The surface this binder covers is a loop, the neighbouring helices and the C-terminal tail of a helix-turn-helix protein from Cohaesibacter, a patch that mixes aromatic rings with charged side chains. The binder is an antibody Fv. All structures and binding outcomes here are computed by a model; none is measured.

Target sequence: MCDSGHPLQVFMDLKKWKQIEAADALGCAASTISRILKDDRWPPAEMINAVEHLSCGAITFQSFQAYFRNQEAGDAA

Starting binder: VH: EVQLVESGGGLVQPGGSLRLSCAASGFTFSKYWMSWVRQAPGKGPEWVANINDDDGDTHYVDSVKGRFTISRDNAKNSLYLQMNSLRAEDTAVYYCAREGKHGYYFAYWGQGTLVTVSS VL: DIQMTQSPSSLSASVGDRVTVTCRASEFTMSAVNWYQQKPGKAPKVLIYALSLLKSGVPSRFSGSGSGTDFTLTISSLQPEDFATYYCQQVEDDIYTFGQGTKLEIK

In silico complex, binder last:
Amino acid sequence: MCDSGHPLQVFMDLKKWKQIEAADALGCAASTISRILKDDRWPPAEMINAVEHLSCGAITFQSFQAYFRNQEAGDAA
Amino acid sequence: EVQLVESGGGLVQPGGSLRLSCAASGFTFSKYWMSWVRQAPGKGPEWVANINDDDGDTHYVDSVKGRFTISRDNAKNSLYLQMNSLRAEDTAVYYCAREGKHGYYFAYWGQGTLVTVSS
Amino acid sequence: DIQMTQSPSSLSASVGDRVTVTCRASEFTMSAVNWYQQKPGKAPKVLIYALSLLKSGVPSRFSGSGSGTDFTLTISSLQPEDFATYYCQQVEDDIYTFGQGTKLEIK
């Protein structure tokens, strides 16, 4: 992944959406998006599906894998 | 390096209470979500409850809601499970588990403590 | 409520065999399915997280894959230390669910 940020944030930046607009499009509360980004965590499965669909494949499940592989590198011993 | 040591298991009658503790070391305890996962004899694991690192939000499997309370004391690097109104089906080895920092998996597990609920 | 059903329930295999364990979710999910190994008298140990990412220190003969409702764990060349019970696990709506397990036995 070329961008250094959380793929959900990258998606929002590509769409030029604030959290409330993204929440509406993704069918969730804005606080859900805020918590995922604040905690730097893996999103719910249906959110990843929606992001992949709404981004026309620009942000995929593999985008999340690549990001979180890098984040988990510091979590070992 | 990461160590999780459970204690407080034992034999208890139905309807009784028991409090489990988990002592954590080798990592910054306050930065991780923590879980209890139990395993009945001859069965697969069953997640029981978790508590997050930030605002103390908790989640429970339906079968223990209203009876079990998960809590943490970050100053003592300790995780707790208060178990009330115990039933025979609560009989299991109870594991303390540290979740992955960014994912929903159980990265490290303790040795477990046995809880037996029997008349 | 998502159920995770593993198959087979048990499996006999020889050292050097390629072994595949399947986990099926009762509903469509792109959830990060995780895989664990458990030996008798021990706690489970995570092998794979986020579908196909190998946990540090886990041998590369282990791999995970899948999509939709069907997920697999593959051991490419079975070693003596791989005889154990394997569990899949996922999360939905803050509820974690394990499969019932697949016991991998020698021969």

Binder residues are marked HC (heavy chain) or LC (light chain) and numbered sequentially along each chain; unmarked residues are the target's. Initially, HC CDR3 runs along Asp40, Arg41 and Trp42 and reaches Glu72, while LC CDR2 meets Phe61 and Gln65.

The first mutant has serine in place of LC Tyr49 and tryptophan in place of LC Leu53; predicted affinity falls far below the starting design's. The tyrosine lies against Glu72 and the leucine against Gln65 and Arg69. The mutant cannot be placed reliably, and either lost packing or added bulk could be responsible.

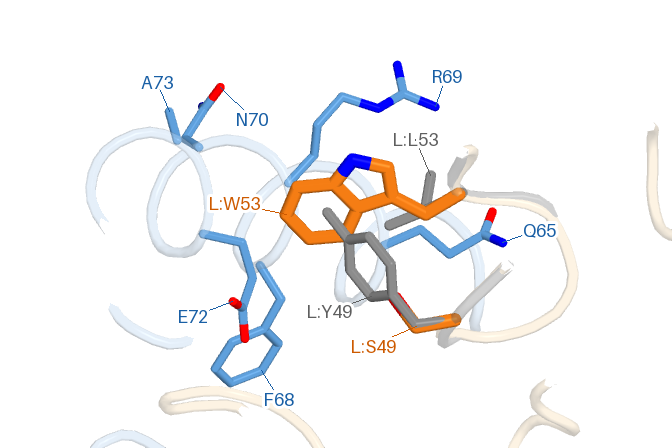
Serine at LC 49 and tryptophan at LC 53, laid onto the earlier pose near Gln65, Arg69 and Glu72, with old side chains gray, new ones orange and target residues blue. Each close-up shows one of several predicted models, with close polar atoms joined by dashes; a bond that most other predictions lack is treated as absent in the text.

Leucine in place of HC Phe27 leaves predicted binding about the same. In CDR1, the leucine touches Ala77, where phenylalanine has no stable contact. Touching the tail's tip apparently adds little, and the starting design remains the running best.

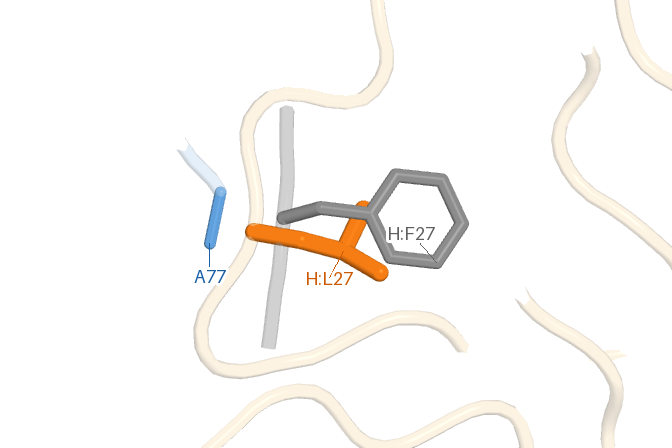
Leucine at HC 27, with Ala77.

Now take leucine in place of HC Lys101, glutamate in place of HC Gly103, asparagine in place of LC Ser52 and tyrosine in place of LC Ser56. The predicted consequence is greatly weakened binding. Both original HC residues hydrogen-bond to Arg41 through their backbones, LC Ser52 bonds to Gln65, and LC Ser56 makes no lasting contact. No dependable pose emerges, and no single edit can be blamed.

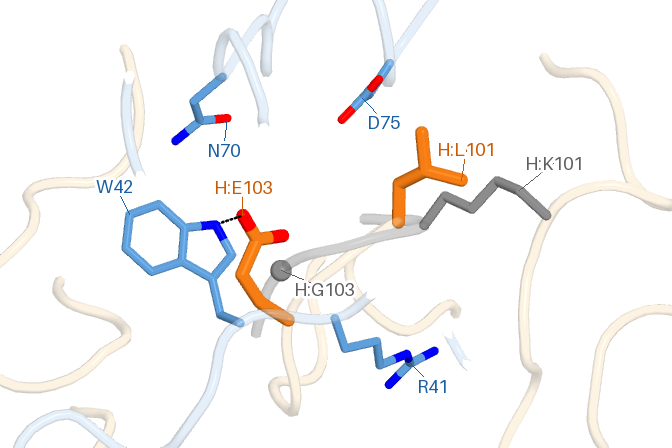
Leucine at HC 101 and glutamate at HC 103, with Arg41, Trp42 and Asp75.

Compare arginine in place of HC Lys101 with the running best: the mutant is predicted to bind more weakly. Its pose is uncertain, although arginine keeps the charge and could offer Arg41 the same backbone bond. The contacts leave this unexplained.

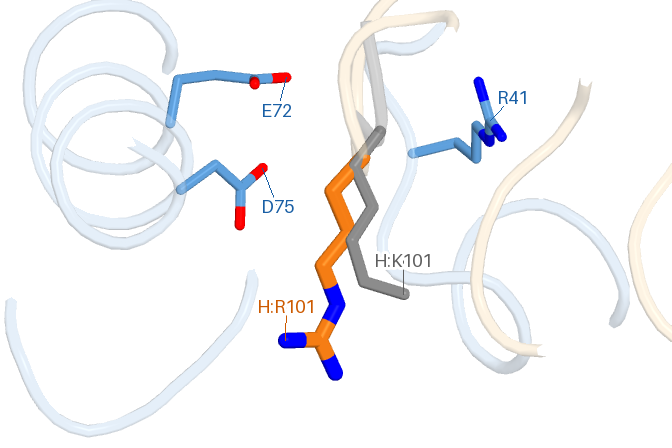
Arginine at HC 101, with Arg41, Glu72 and Asp75.

The next mutant carries leucine in place of HC Phe27, tyrosine in place of HC Trp33, lysine in place of HC Ala107 and lysine in place of LC Met30; predicted affinity rises. HC Leu27 again touches Ala77. HC Tyr33 preserves the packing on Arg41 and adds a hydrogen bond to Asp39. HC Lys107 forms salt bridges with Glu72 and Asp75, which alanine cannot, and LC Lys30 rests on Asn49, which methionine only grazes. Charge pairing plausibly helps, but the gain belongs to the set, which carries forward as the running best.

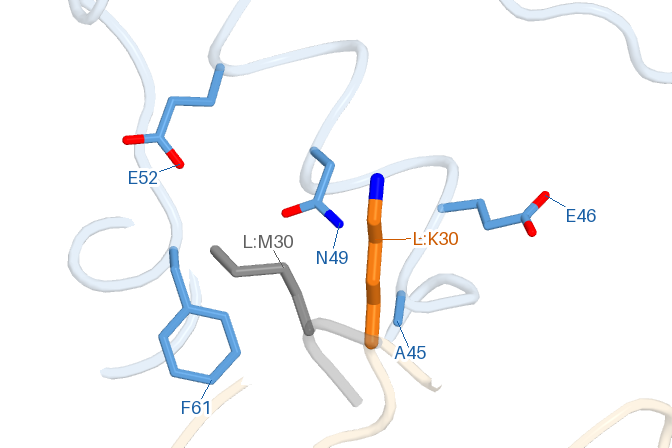
Lysine at LC 30, with Ala45, Glu46 and Asn49.

Glutamate in place of HC Lys101 makes the binder far weaker in prediction. The lysine now lies against Asp75, with backbone bonds to it and Arg41. With glutamate no reliable pose is found, plausibly because the two carboxylates repel.

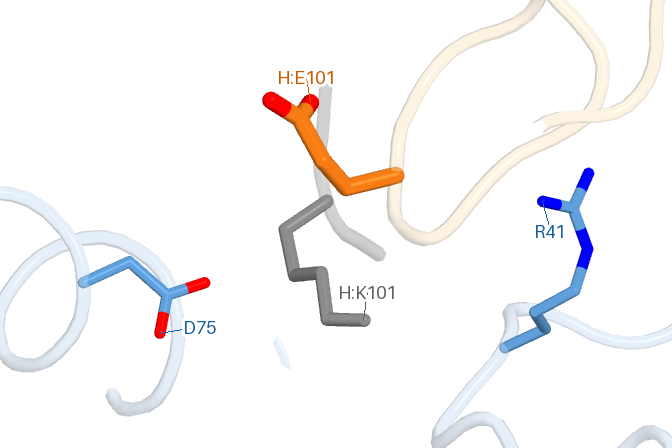
Glutamate at HC 101, with Arg41 and Asp75.

Consider arginine in place of HC His102, with tyrosine in place of both LC Ser31 and LC Ala32, and phenylalanine in place of LC Leu53. The expected consequence is much weaker binding. The histidine nestles against Asp40, Phe68 and Gln71, and the leucine against Gln65 and Arg69; the two small CDR1 residues hardly engage. Every replacement is larger, so crowding is possible, but the pose is too uncertain to tell.

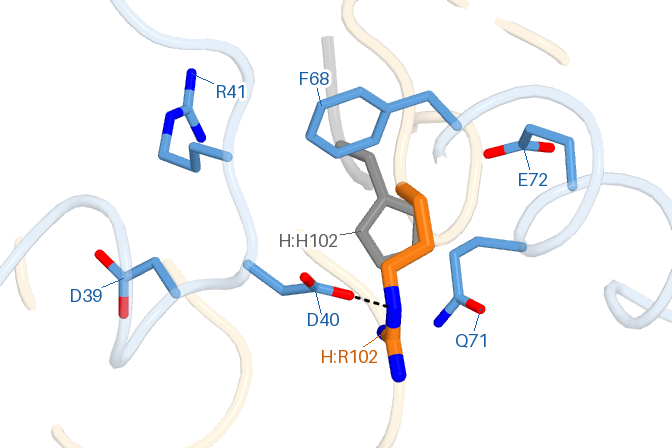
Arginine at HC 102, with Asp40, Phe68 and Gln71.

With glutamate in place of HC Gly100 and methionine in place of LC Ser52, the mutant is predicted to bind far more weakly than the running best. Glycine's backbone bonds to Arg41 and serine to Gln65, whereas the mutant has no trustworthy pose. Another acid near Glu72 and Asp75 could hurt, as could losing the hydroxyl.

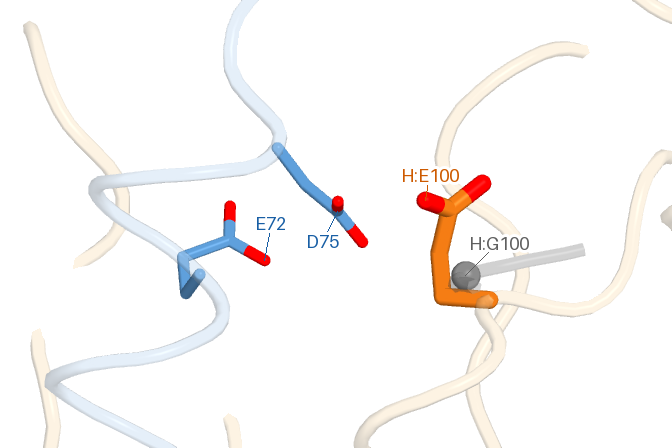
Glutamate at HC 100, with Glu72 and Asp75.

Put glutamate in place of LC Leu51, and computed affinity drops. Leucine packs on Phe61, while glutamate finds no steady partner, and HC CDR3 loses contacts with Arg41, Trp42 and Glu72. A carboxylate seems a poor match for this aromatic patch.

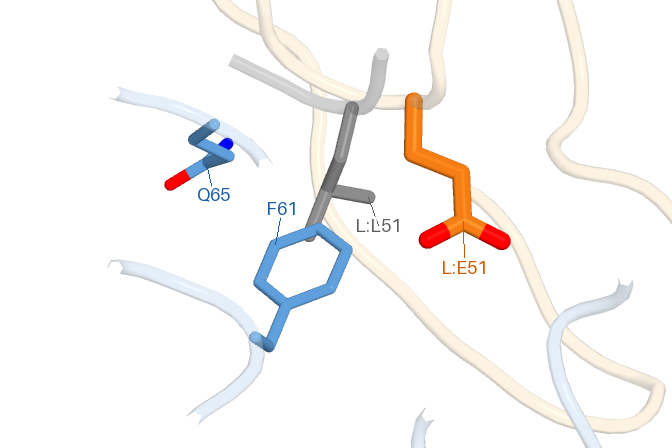
Glutamate at LC 51, with Phe61 and Gln65.

Valine in place of HC Gly103 makes the binder much stronger in prediction. Glycine offers only a backbone bond to Arg41; valine packs against Trp42, Phe68 and Glu72, and its backbone bonds to Glu72. Filling this space with a compact nonpolar group apparently outweighs losses elsewhere, including HC Tyr33's bond to Asp39 and HC Glu99's salt bridge with Arg41. This becomes the running best.

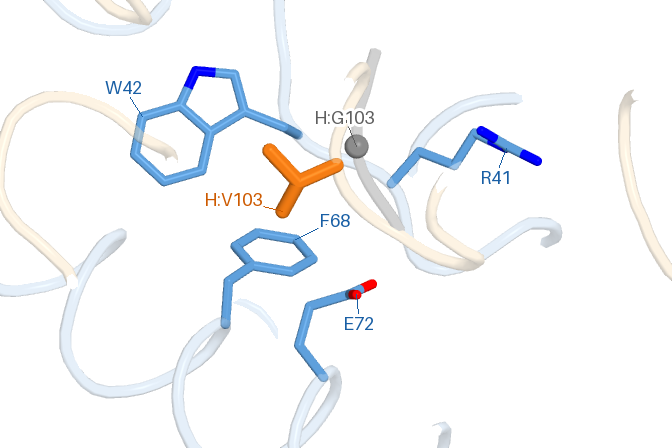
Valine at HC 103, with Arg41, Trp42, Phe68 and Glu72.

Next come leucine in place of LC Ala32 and phenylalanine in place of LC Leu51. The predicted consequence is stronger binding. Leucine retains the contact that alanine now makes with Trp42, and phenylalanine reaches Trp42 as well as Phe61. Fuller burial of these rings is a likely reason, though neither edit is tested alone. Both join the running best.

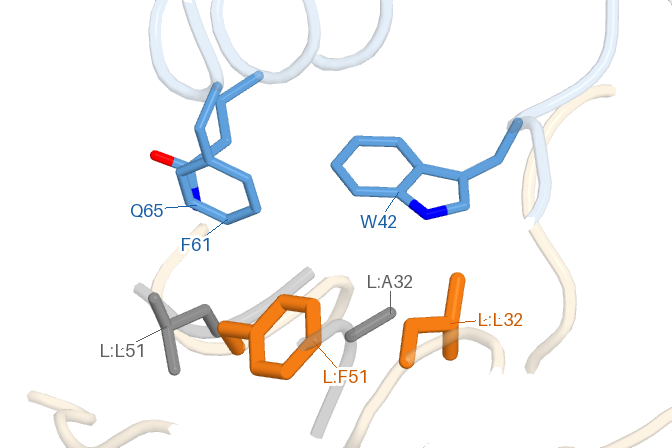
Leucine at LC 32 and phenylalanine at LC 51, with Trp42 and Phe61.

Set arginine in place of HC Lys101, plus glutamate in place of LC Lys55, against the running best: predicted binding is about equal. Arginine keeps lysine's contacts and adds a hydrogen bond to the Asp39 backbone, but approaches the like-charged Arg41. LC 55 makes no steady contact either way. HC Lys107 loses its salt bridges while HC Lys31 gains one with Asp75, perhaps compensating. Neither edit is kept.

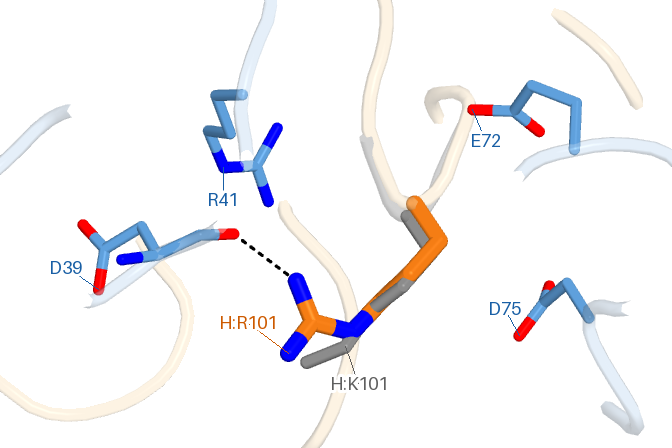
Arginine at HC 101, with Asp39, Arg41, Glu72 and Asp75.

This mutant has only arginine in place of HC Lys101; predicted affinity roughly matches the running best. Like lysine, it lies against Asp75 and makes backbone bonds to Arg41 and Glu72. The same edit hurts the starting design, so tolerance seems to depend on the surrounding interface. Lysine stays.

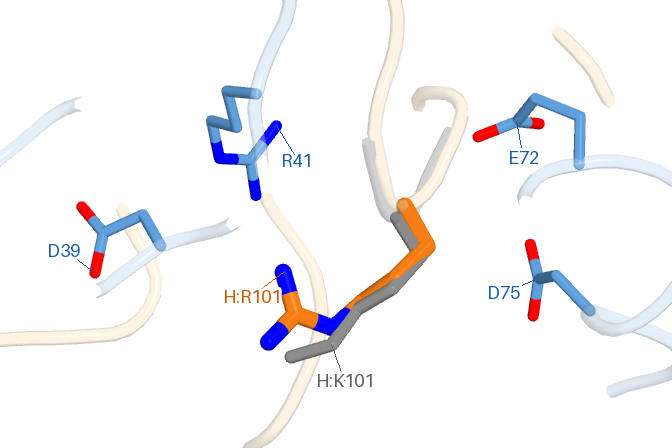
Arginine at HC 101, with Arg41, Glu72 and Asp75.

Arginine in place of HC His102, by itself, weakens modelled binding. It trades histidine's hydrogen bonds to Asp40 for a salt bridge and still packs on Phe68 and Gln71, but no longer on Glu72. The compact ring probably fits better, so a new salt bridge need not bring a gain.

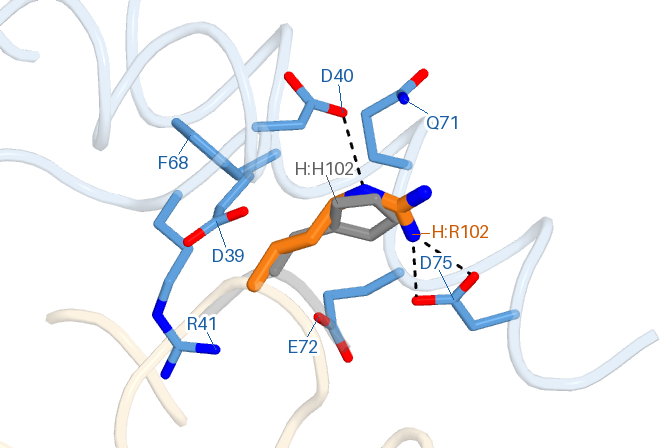
Arginine at HC 102, with Asp40, Phe68, Gln71 and Glu72.

Take arginine in place of HC Lys101 with threonine in place of LC Ile95. The predicted consequence is essentially unchanged binding. Arginine again preserves lysine's contacts and reaches the Asp39 backbone, a gain perhaps offset by nearby Arg41. Neither residue at LC 95, in CDR3, steadily touches the target. The running best stands.

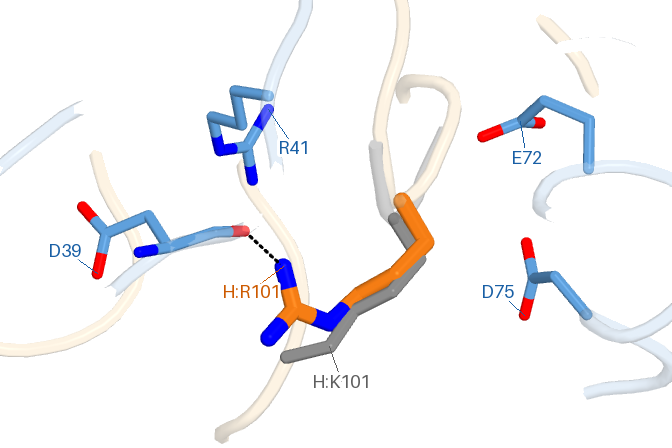
Arginine at HC 101, with Asp39, Arg41 and Asp75.

The best design overall carries HC Leu27, Tyr33, Val103 and Lys107 with LC Lys30, Leu32 and Phe51. It is predicted to bind far better than the start, with a confidently modelled interface.

Final binder: VH: EVQLVESGGGLVQPGGSLRLSCAASGLTFSKYYMSWVRQAPGKGPEWVANINDDDGDTHYVDSVKGRFTISRDNAKNSLYLQMNSLRAEDTAVYYCAREGKHVYYFKYWGQGTLVTVSS VL: DIQMTQSPSSLSASVGDRVTVTCRASEFTKSLVNWYQQKPGKAPKVLIYAFSLLKSGVPSRFSGSGSGTDFTLTISSLQPEDFATYYCQQVEDDIYTFGQGTKLEIK

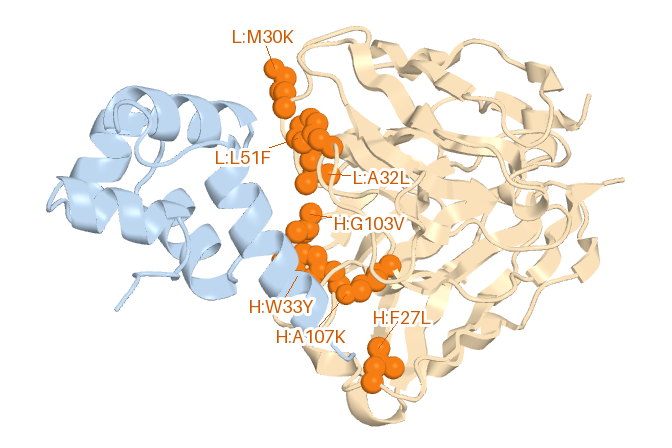
The whole final complex, with the target pale blue, the binder pale orange and side chains that differ from the start as orange spheres.

For this target, the predictions favor nonpolar cover for Trp42, Phe61 and Phe68: valine at HC 103, most clearly, and leucine at LC 32 paired with phenylalanine at LC 51. They favor histidine at HC 102 against Asp40, and positive charge toward Glu72 and Asp75, from lysine or, in the improved interface, arginine at HC 101, and probably from HC Arg98 and HC Lys107. LC Tyr49, Ser52 and Leu53 seem worth retaining along the helix bearing Gln65, Arg69 and Glu72, though they change only alongside other edits. The predictions argue against glutamate at HC 101 or LC 51, against arginine at HC 102 and, less certainly, against acids at HC 100 and HC 103.